# Designing a minibinder for CheY

The target is the chemotaxis protein CheY from Oscillatoriales.

Target sequence: MTNVLVVEDNLLNWKVFEKVLTKLGGFAAQLSEDVETIIEIVKANKADIILMDICLENSYYNGKPINGIEITKLLKANPHTAKVPIMLVTAIGTAKDSEHYMELSGADGFMGKPIVDHQVFISEIKSLIFAKE

Starting binder sequence: RRRRRRRRREEEEEEIAERLRRIFRRAGISASLATRLIPRAMFLFSLFADDDDGPGSSDEIMIIAAAFVYQFLEYLRFRRRRRRRRRRRRRRQ

Structure prediction before any mutation:
């Protein structure tokens, strides 16, 4: 079963994402905001893709605030976690801003909030997972 | 018989749509955006309604509406931050 790790700090968004991922996508879904937990999940091969919210308001690493761009950079820089696809989930309204954040972070894809077409959302996730075969 | 069942289902769907419109309006979402969001929210509701393990239908409507409201507010906060940065760069010249 394909496992999706969702990095999101809003539990209402998580409940919608969980339902869409499991019911529409046929995936298993899990939630974390903790960088060390994220790393352990990925190293253990328990995440086939990460959906990374850029705007994490209460996430910390080594006592320092950290956002989804910085977490993505950290994961891509570590050879034990670098291969997992990461899709940014972002409130940024322009394609130019999204391209900038992908280049800055090393992420493999993006999806803009509000996520309103859930079939497209699932299709993009599948595209990223299976394009690396 | 078919016409009567179709009328009742359409009435139920319109009641849900009206609840969503009220929720979105109270959250400050424009009528134009709400019109685009409602069909998507109703699709999500059908996914929750088919799940025997899910929350009750009233909770599901509130969860879906709250998620759309939250994502929209995130979008607005980001746009205000970006506009402030553009003003600062222009003043530098």
């Amino acid at each position: 079963m394909t496992n999706v790790l969702v990095v999101e700090d809003n539990l209402l968004n998580w409940k919608v994402f969980e339902k869409v991922l499991t019911k529409l996508g046929g995936f298993a879904a899990q939630l974390s905001e903790d960088v060390e937990t994220i790393i352990e999940i990925v190293k253990a091969n328990k995440a086939d893709i990460i959906l990374m919210d850029i705007c994490l308001e209460n996430s910390y690493y080594n006592g320092k605030p950290i956002n989804g761009i910085e977490i993505t950079k950290l994961l891509k820089a570590n050879p034990h976690t670098a291969k997992v696809p990461i899709m940014l989930v972002t409130a940024i309204g322009t394609a130019k801003d999204s391209e900038h954040y992908m280049e800055l972070s090393g992420a493999d894809g993006f999806m803009g909030k509000p996520i309103v077409d859930h079939q497209v959302f699932i299709s993009e996730i599948k595209s990223l997972i299976f394009a690396k075969e | 018989r078919r016409r009567r069942r179709r009328r009742r289902r359409e009435e139920e769907e319109e009641e849900i749509a009206e609840r969503l419109r009220r929720i979105f309006r109270r959250a400050g979402i424009s009528a134009s955006l709400a019109t685009r969001l409602i069909p998507r929210a109703m699709f999500l509701f059908s996914l929750f309604a088919d799940d025997d393990d899910g929350p009750g239908s009233s909770d599901e409507i509130m969860i879906i509406a709250a998620a759309f409201v939250y994502q929209f507010l995130e979008y607005l906060r980001f746009r205000r931050r970006r506009r402030r940065r553009r003003r600062r760069r222009r003043r530098r010249q």

Every structure and outcome here reflects how a prediction model sees the interface, and none is a laboratory measurement.

## Trial 1: F78D

Problem: Binder F78, in helix 3, rests against target I92. What happens if it becomes aspartate?

Solution: Predicted binding is essentially unchanged, and the starting sequence remains the working design. D78 still touches I92 and hydrogen-bonds to the target's G93 backbone, but binder Q71 stops packing on target N13, and binder R82 loses its salt bridge to target D97. Gains and losses may cancel.

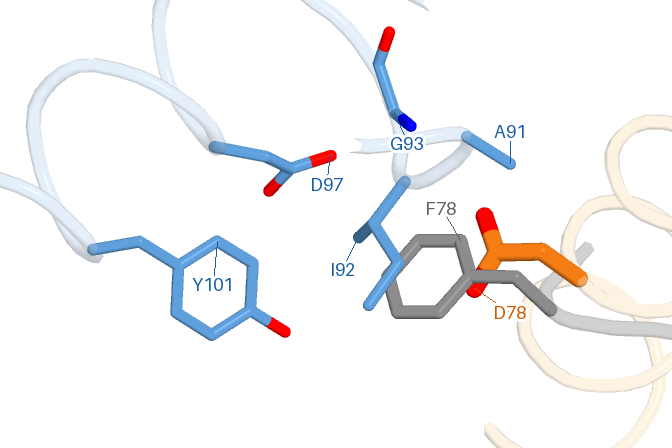
F78D beside target I92, G93 and D97, with the old side chain gray, the new one orange and target residues blue. Dashes in these pictures mark polar contacts in a single prediction; only those that persist from model to model count as bonds in the text.

## Trial 2: A67S

Problem: Binder A67, in helix 3, contacts target V16. How does serine fare here?

Solution: The replacement is predicted to improve binding and enters the working design. S67 keeps the V16 contact and hydrogen-bonds to target N13, while binder Q71 lets go of N13. Binder Y75 shifts from target A91 to P114. A small hydroxyl probably suits this spot, where an amide lies beside a hydrophobic side chain.

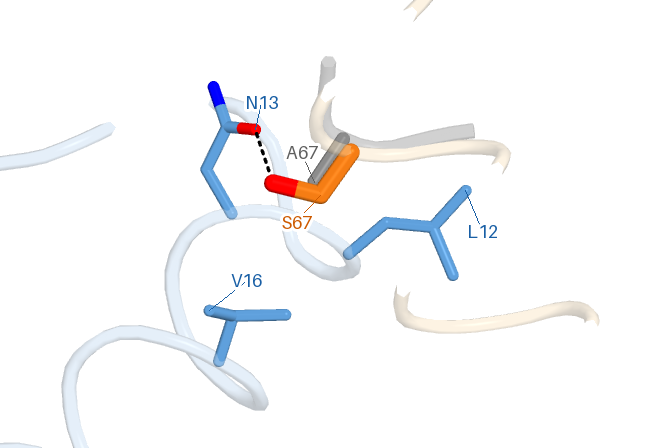
A67S with target L12, N13 and V16.

## Trial 3: L47V

Problem: Binder L47, in helix 2, lies against target V20 and K23. What does the shorter valine do?

Solution: The modelled interaction holds steady, and L47 stays. V47 touches target K23 and L24 instead, and binder F48 takes over from L44 against target V16. This hydrophobic patch seems to accommodate some rearrangement.

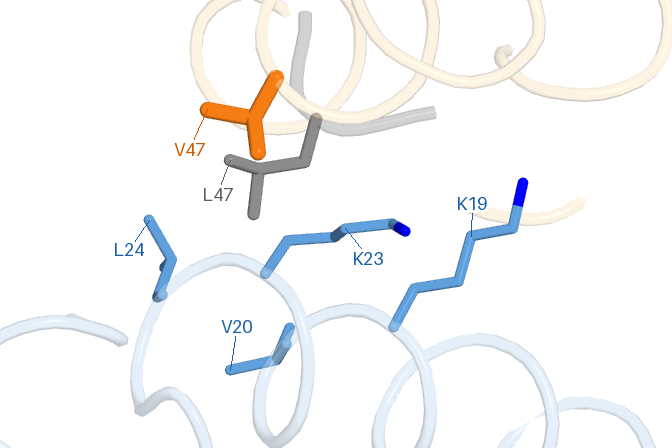
L47V with target V20, K23 and L24.

## Trial 4: R25K

Problem: Binder R25, in helix 1, has no lasting contact with the target. Does lysine change anything?

Solution: Expected affinity is about the same, so R25 remains. Lysine keeps the positive charge and likewise finds no target partner.

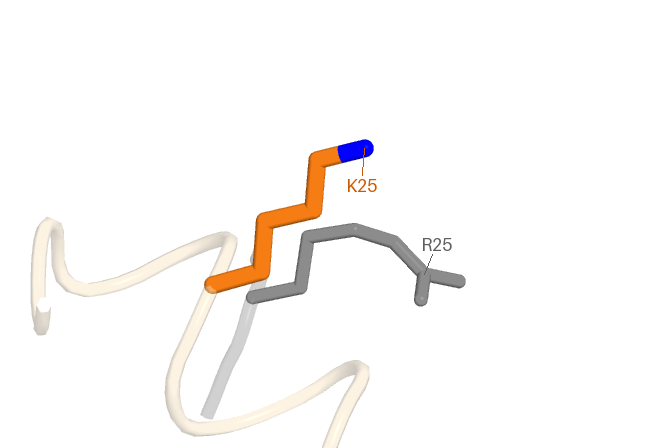
R25K, with no target residue near enough to draw.

## Trial 5: Q71H

Problem: Binder Q71, in helix 3, sits against target K113 and P114 and hydrogen-bonds to the I115 backbone. What follows from putting histidine here?

Solution: The replacement is predicted to destabilize the complex severely and is dropped. The binder can no longer be placed with confidence, so there are no new contacts to interpret. Possibly the rigid imidazole ring fits poorly in the space glutamine occupies.

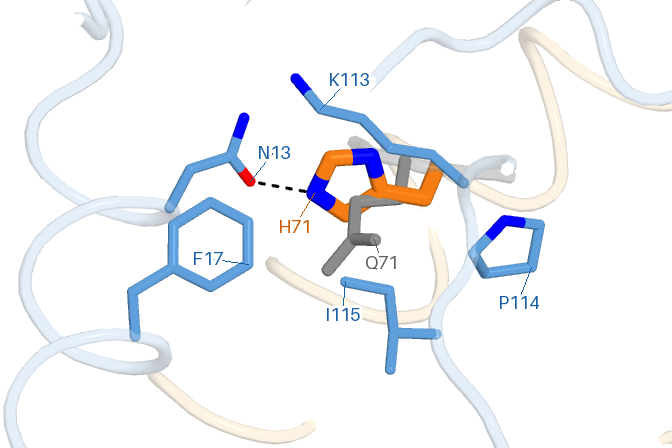
Q71H with target K113, P114 and I115.

## Trial 6: A66G

Problem: Binder A66, in helix 3, only grazes target L12. What comes of removing its methyl group?

Solution: The modelled interaction gets stronger, and G66 joins S67 in the working design. Glycine also just brushes L12, but binder S67 now packs against that leucine and binder F68 reaches target V116. Binder L47 and Y75 lose touch with target K23 and P114, respectively. Glycine usually costs helix stability, but here it may let the helix settle more snugly against the target.

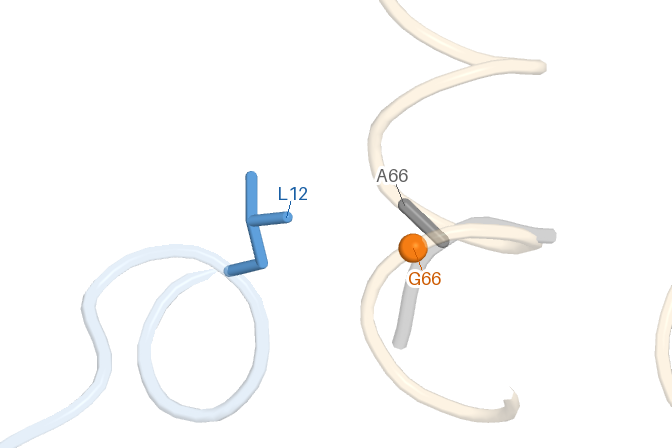
A66G beside target L12.

## Trial 7: R88G

Problem: Binder R88, late in helix 3, makes no steady target contact. What if it becomes glycine?

Solution: Predicted binding hardly moves, and the working design keeps R88. G88 makes no steady contact either, suggesting that this side chain contributes little to the interface.

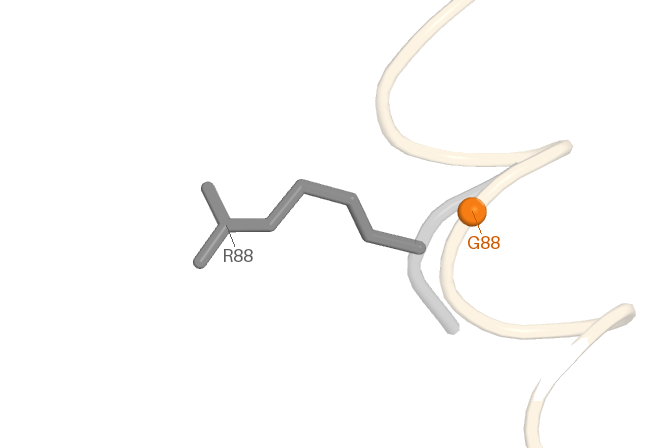
R88G, with the old binder overlaid on the new pose and no target residue within drawing range.

## Trial 8: A49N

Problem: Binder A49, in helix 2, does not engage the target. How does the polar asparagine compare?

Solution: The complex is predicted to be about as stable, so A49 stays. N49 finds no partner, and binder D51 stops packing against target K23 at no evident cost.

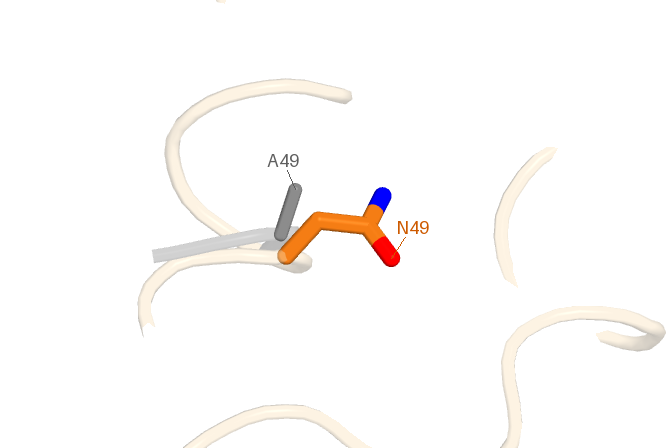
A49N, with no target residue close enough to show.

## Trial 9: D50E

Problem: Binder D50, in helix 2, makes glancing contact with target K23. What does a longer acid do?

Solution: Expected affinity stays level, and the replacement is set aside. E50 also only skims K23, so the added reach apparently yields no firm charge pair. Elsewhere, binder Y75 regains target P114.

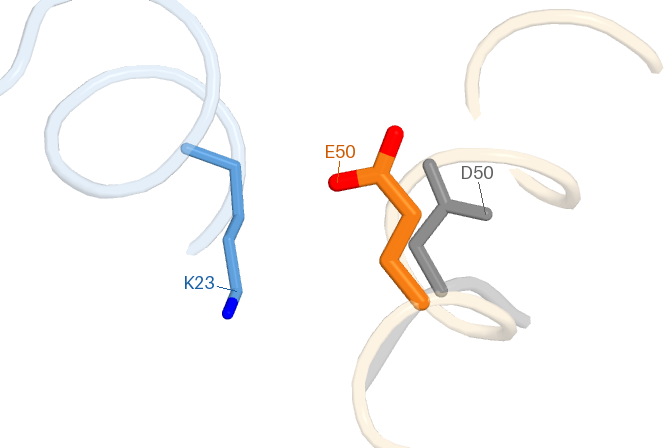
D50E beside target K23.

## Trial 10: D51E

Problem: Binder D51, in the loop after helix 2, lies against target K19 and K23 and forms salt bridges with both. How does glutamate perform?

Solution: The modelled interaction is comparable, and D51 remains. E51 keeps only the K19 salt bridge, while binder Y75 picks up target P114. The pairing with K23 appears dispensable.

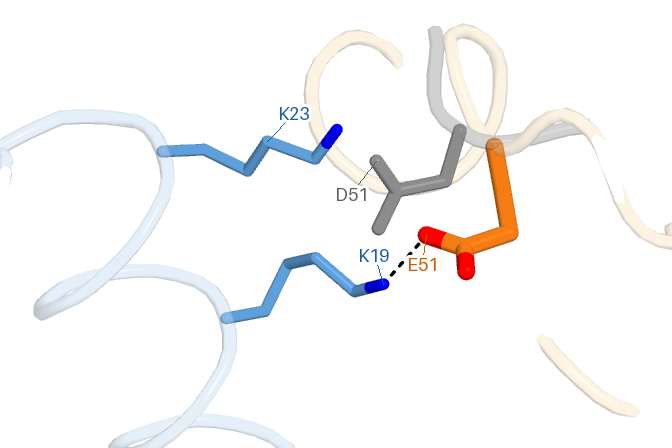
D51E with target K19 and K23.

## Trial 11: F48L

Problem: Binder F48, in helix 2, leans on target K19. What is the effect of leucine?

Solution: It is predicted to impair binding, so F48 stays. L48 still touches K19, and binder L47 gains target K23, so the contacts alone do not explain the loss. A broad aromatic ring may cover the lysine's hydrocarbon stem better.

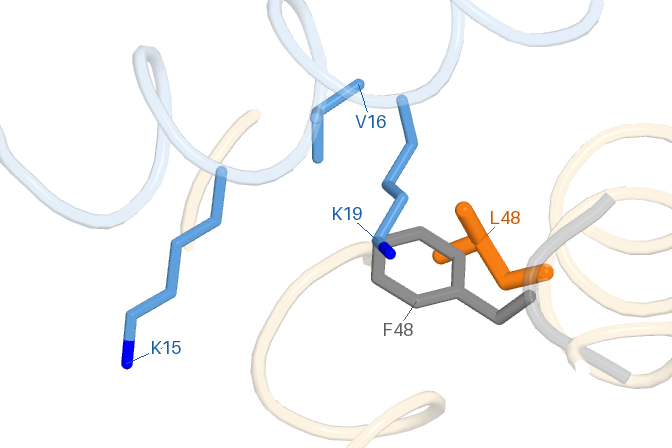
F48L with target K15, V16 and K19.

## Trial 12: Q71I

Problem: Binder Q71 contacts target K113 and P114 and hydrogen-bonds to the I115 backbone. What happens with isoleucine?

Solution: Predicted binding is about equal, and Q71 is retained. I71 gives up the hydrogen bond but nestles against target A91, K113 and P114. Binder Y70 gains a hydrogen bond to target D9, while binder R40 loses its salt bridge to target D117. Since isoleucine is tolerated and histidine is not, shape may matter more here than the hydrogen bond.

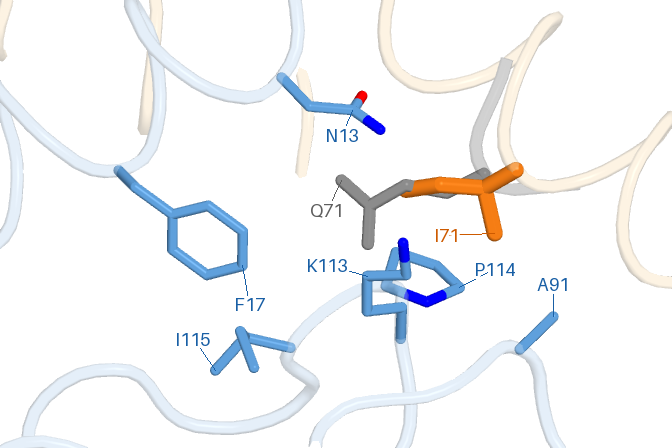
Q71I with target A91, K113, P114 and I115.

## Trial 13: E60I

Problem: Binder E60, in helix 3, has no persistent target contact. What does swapping its charge for a hydrophobic side chain do?

Solution: The replacement is expected to enhance affinity and is carried into the working design. I60 has no steady contact either. Binder F48 gains target V16, while binder D51 releases target K23. The contacts give no clear explanation, though an indirect effect on how the binder's helices sit is possible.

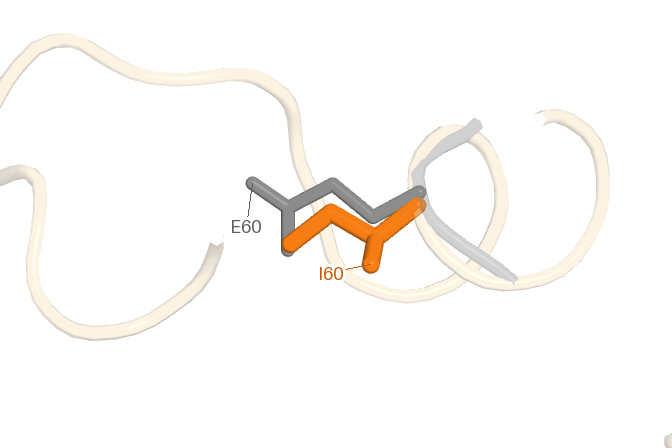
E60I, with no target residue near enough to draw.

## Trial 14: E74A

Problem: Binder E74, in helix 3, forms a salt bridge with target K113 but also lies near the like-charged target D53. What is the net effect of alanine?

Solution: The modelled interaction gets weaker, and E74 stays. A74 has no steady target contact. The attraction to K113 probably outweighs any repulsion from D53.

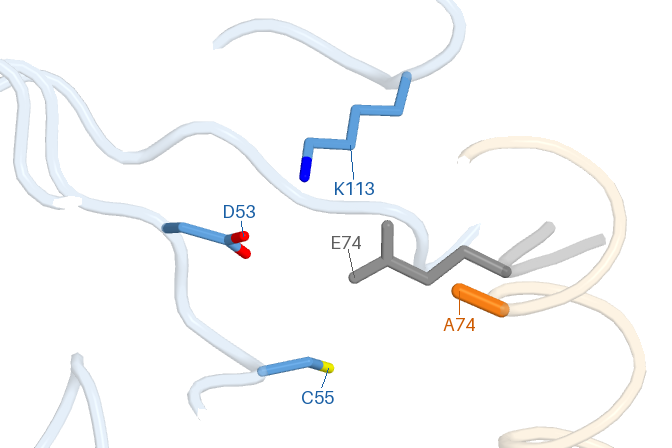
E74A with target D53, C55 and K113.

## Trial 15: R40A

Problem: Binder R40, in helix 2, lies along target V116 and D117, forming a salt bridge with the latter. How does alanine fare?

Solution: Predicted stability is much the same, and R40 is kept. A40 touches only V116. Binder L37 and F68 move onto target P114, and binder F43 reaches target H118 as F68 leaves it. This repacking may make up for the missing salt bridge.

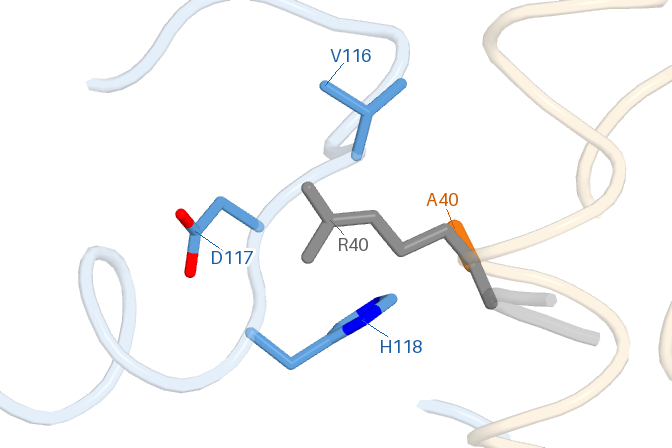
R40A with target V116, D117 and H118.

## Trial 16: R79Q

Problem: Binder R79, in helix 3, has no regular target partner. Does neutral glutamine make a difference?

Solution: Expected affinity is unaffected, so R79 remains. Q79 also stays out of contact, which likely explains why the charge matters little.

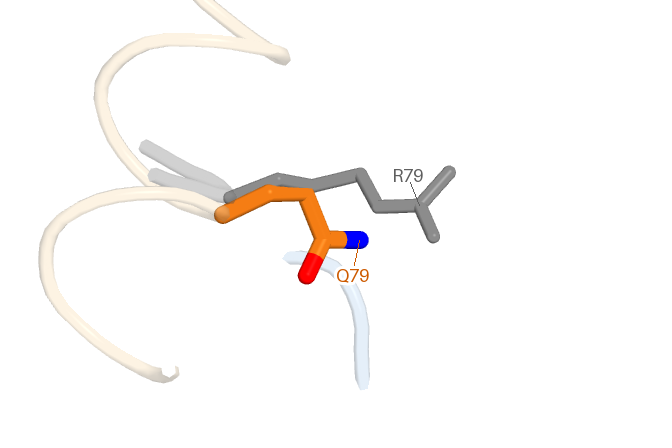
R79Q, with no target residue within drawing range.

## Trial 17: L44V

Problem: Binder L44, in helix 2, touches target V16 and H118. What results from shortening it to valine?

Solution: The modelled interaction is similar, and the working design keeps L44. V44 holds H118 but no longer reaches V16. The loss may be cheap because binder F48 and S67 also cover V16.

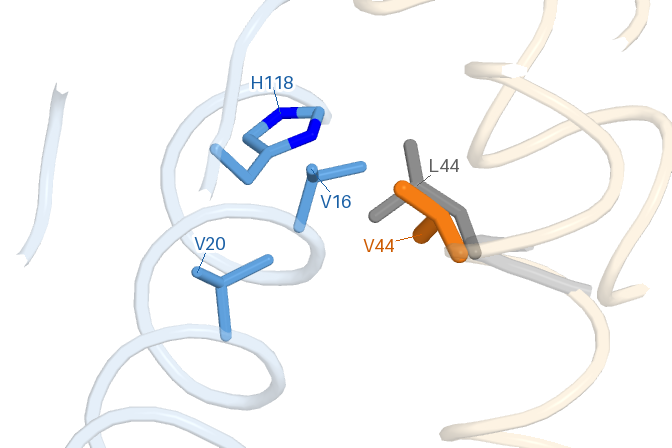
L44V with target V16, V20 and H118.

## Trial 18: F48V

Problem: Binder F48 now spans target V16 and K19. What does valine do in its place?

Solution: It is expected to reduce affinity and is not adopted. V48 touches K19 but misses V16. Together with the leucine result, this suggests that smaller aliphatic side chains cover this surface less well than the ring.

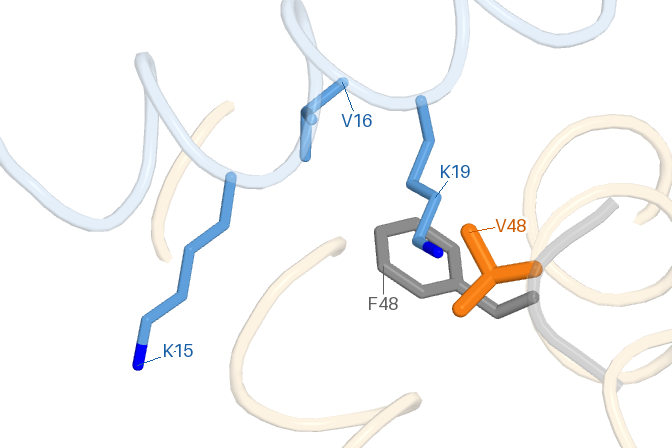
F48V with target K15, V16 and K19.

## Trial 19: Y75F

Problem: Binder Y75, in helix 3, rests on target P114. What happens without its hydroxyl?

Solution: Predicted binding shows no real change, and Y75 stays. F75 contacts target A91 instead. Either ring seems able to find a nonpolar surface here, with little need for the hydroxyl.

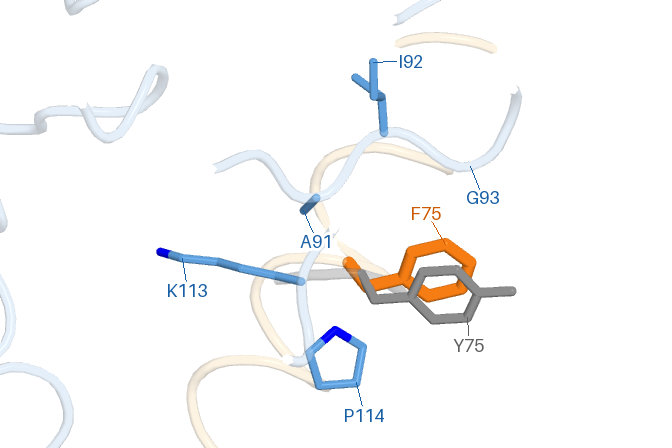
Y75F with target A91, K113 and P114.

## The final design

The best design carries E60I, A66G and A67S. It is predicted to bind far better than the starting sequence, with a confidently modelled interface.

Final binder sequence: RRRRRRRRREEEEEEIAERLRRIFRRAGISASLATRLIPRAMFLFSLFADDDDGPGSSDIIMIIAGSFVYQFLEYLRFRRRRRRRRRRRRRRQ

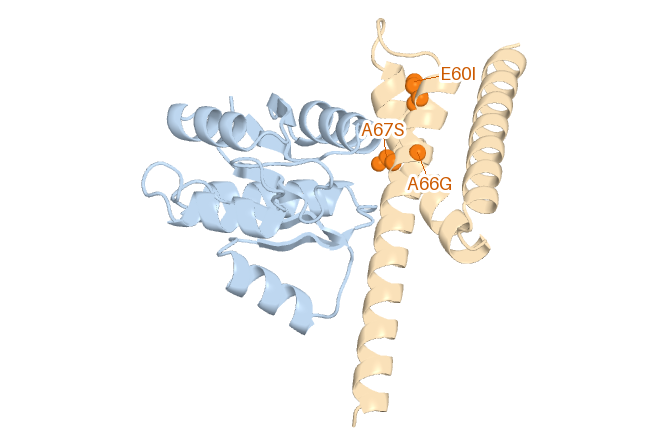
The whole final complex, with the target pale blue, the binder pale orange and side chains that differ from the start as orange spheres.

## What CheY wants from a binder

The predictions favor an interface carried by binder helices 2 and 3. Against the target helix bearing L12, N13, V16 and K19, they favor glycine at binder position 66, a small hydrogen-bonding serine at 67 and an aromatic phenylalanine at 48. Around target K113 to I115, they favor an acid at binder position 74 and glutamine or isoleucine at 71. Isoleucine is preferred to glutamate at binder position 60, for reasons that remain unclear.

Binder L37, F43, L44, L47, F68 and Y75 supply further packing, with valine tolerated at 44 or 47 and phenylalanine at 75. An acid at binder position 51 pairs with target K19, while the salt bridge from binder R40 to target D117 appears optional.

The predictions argue most strongly against histidine at binder position 71, and also against leucine or valine at 48 and alanine at 74.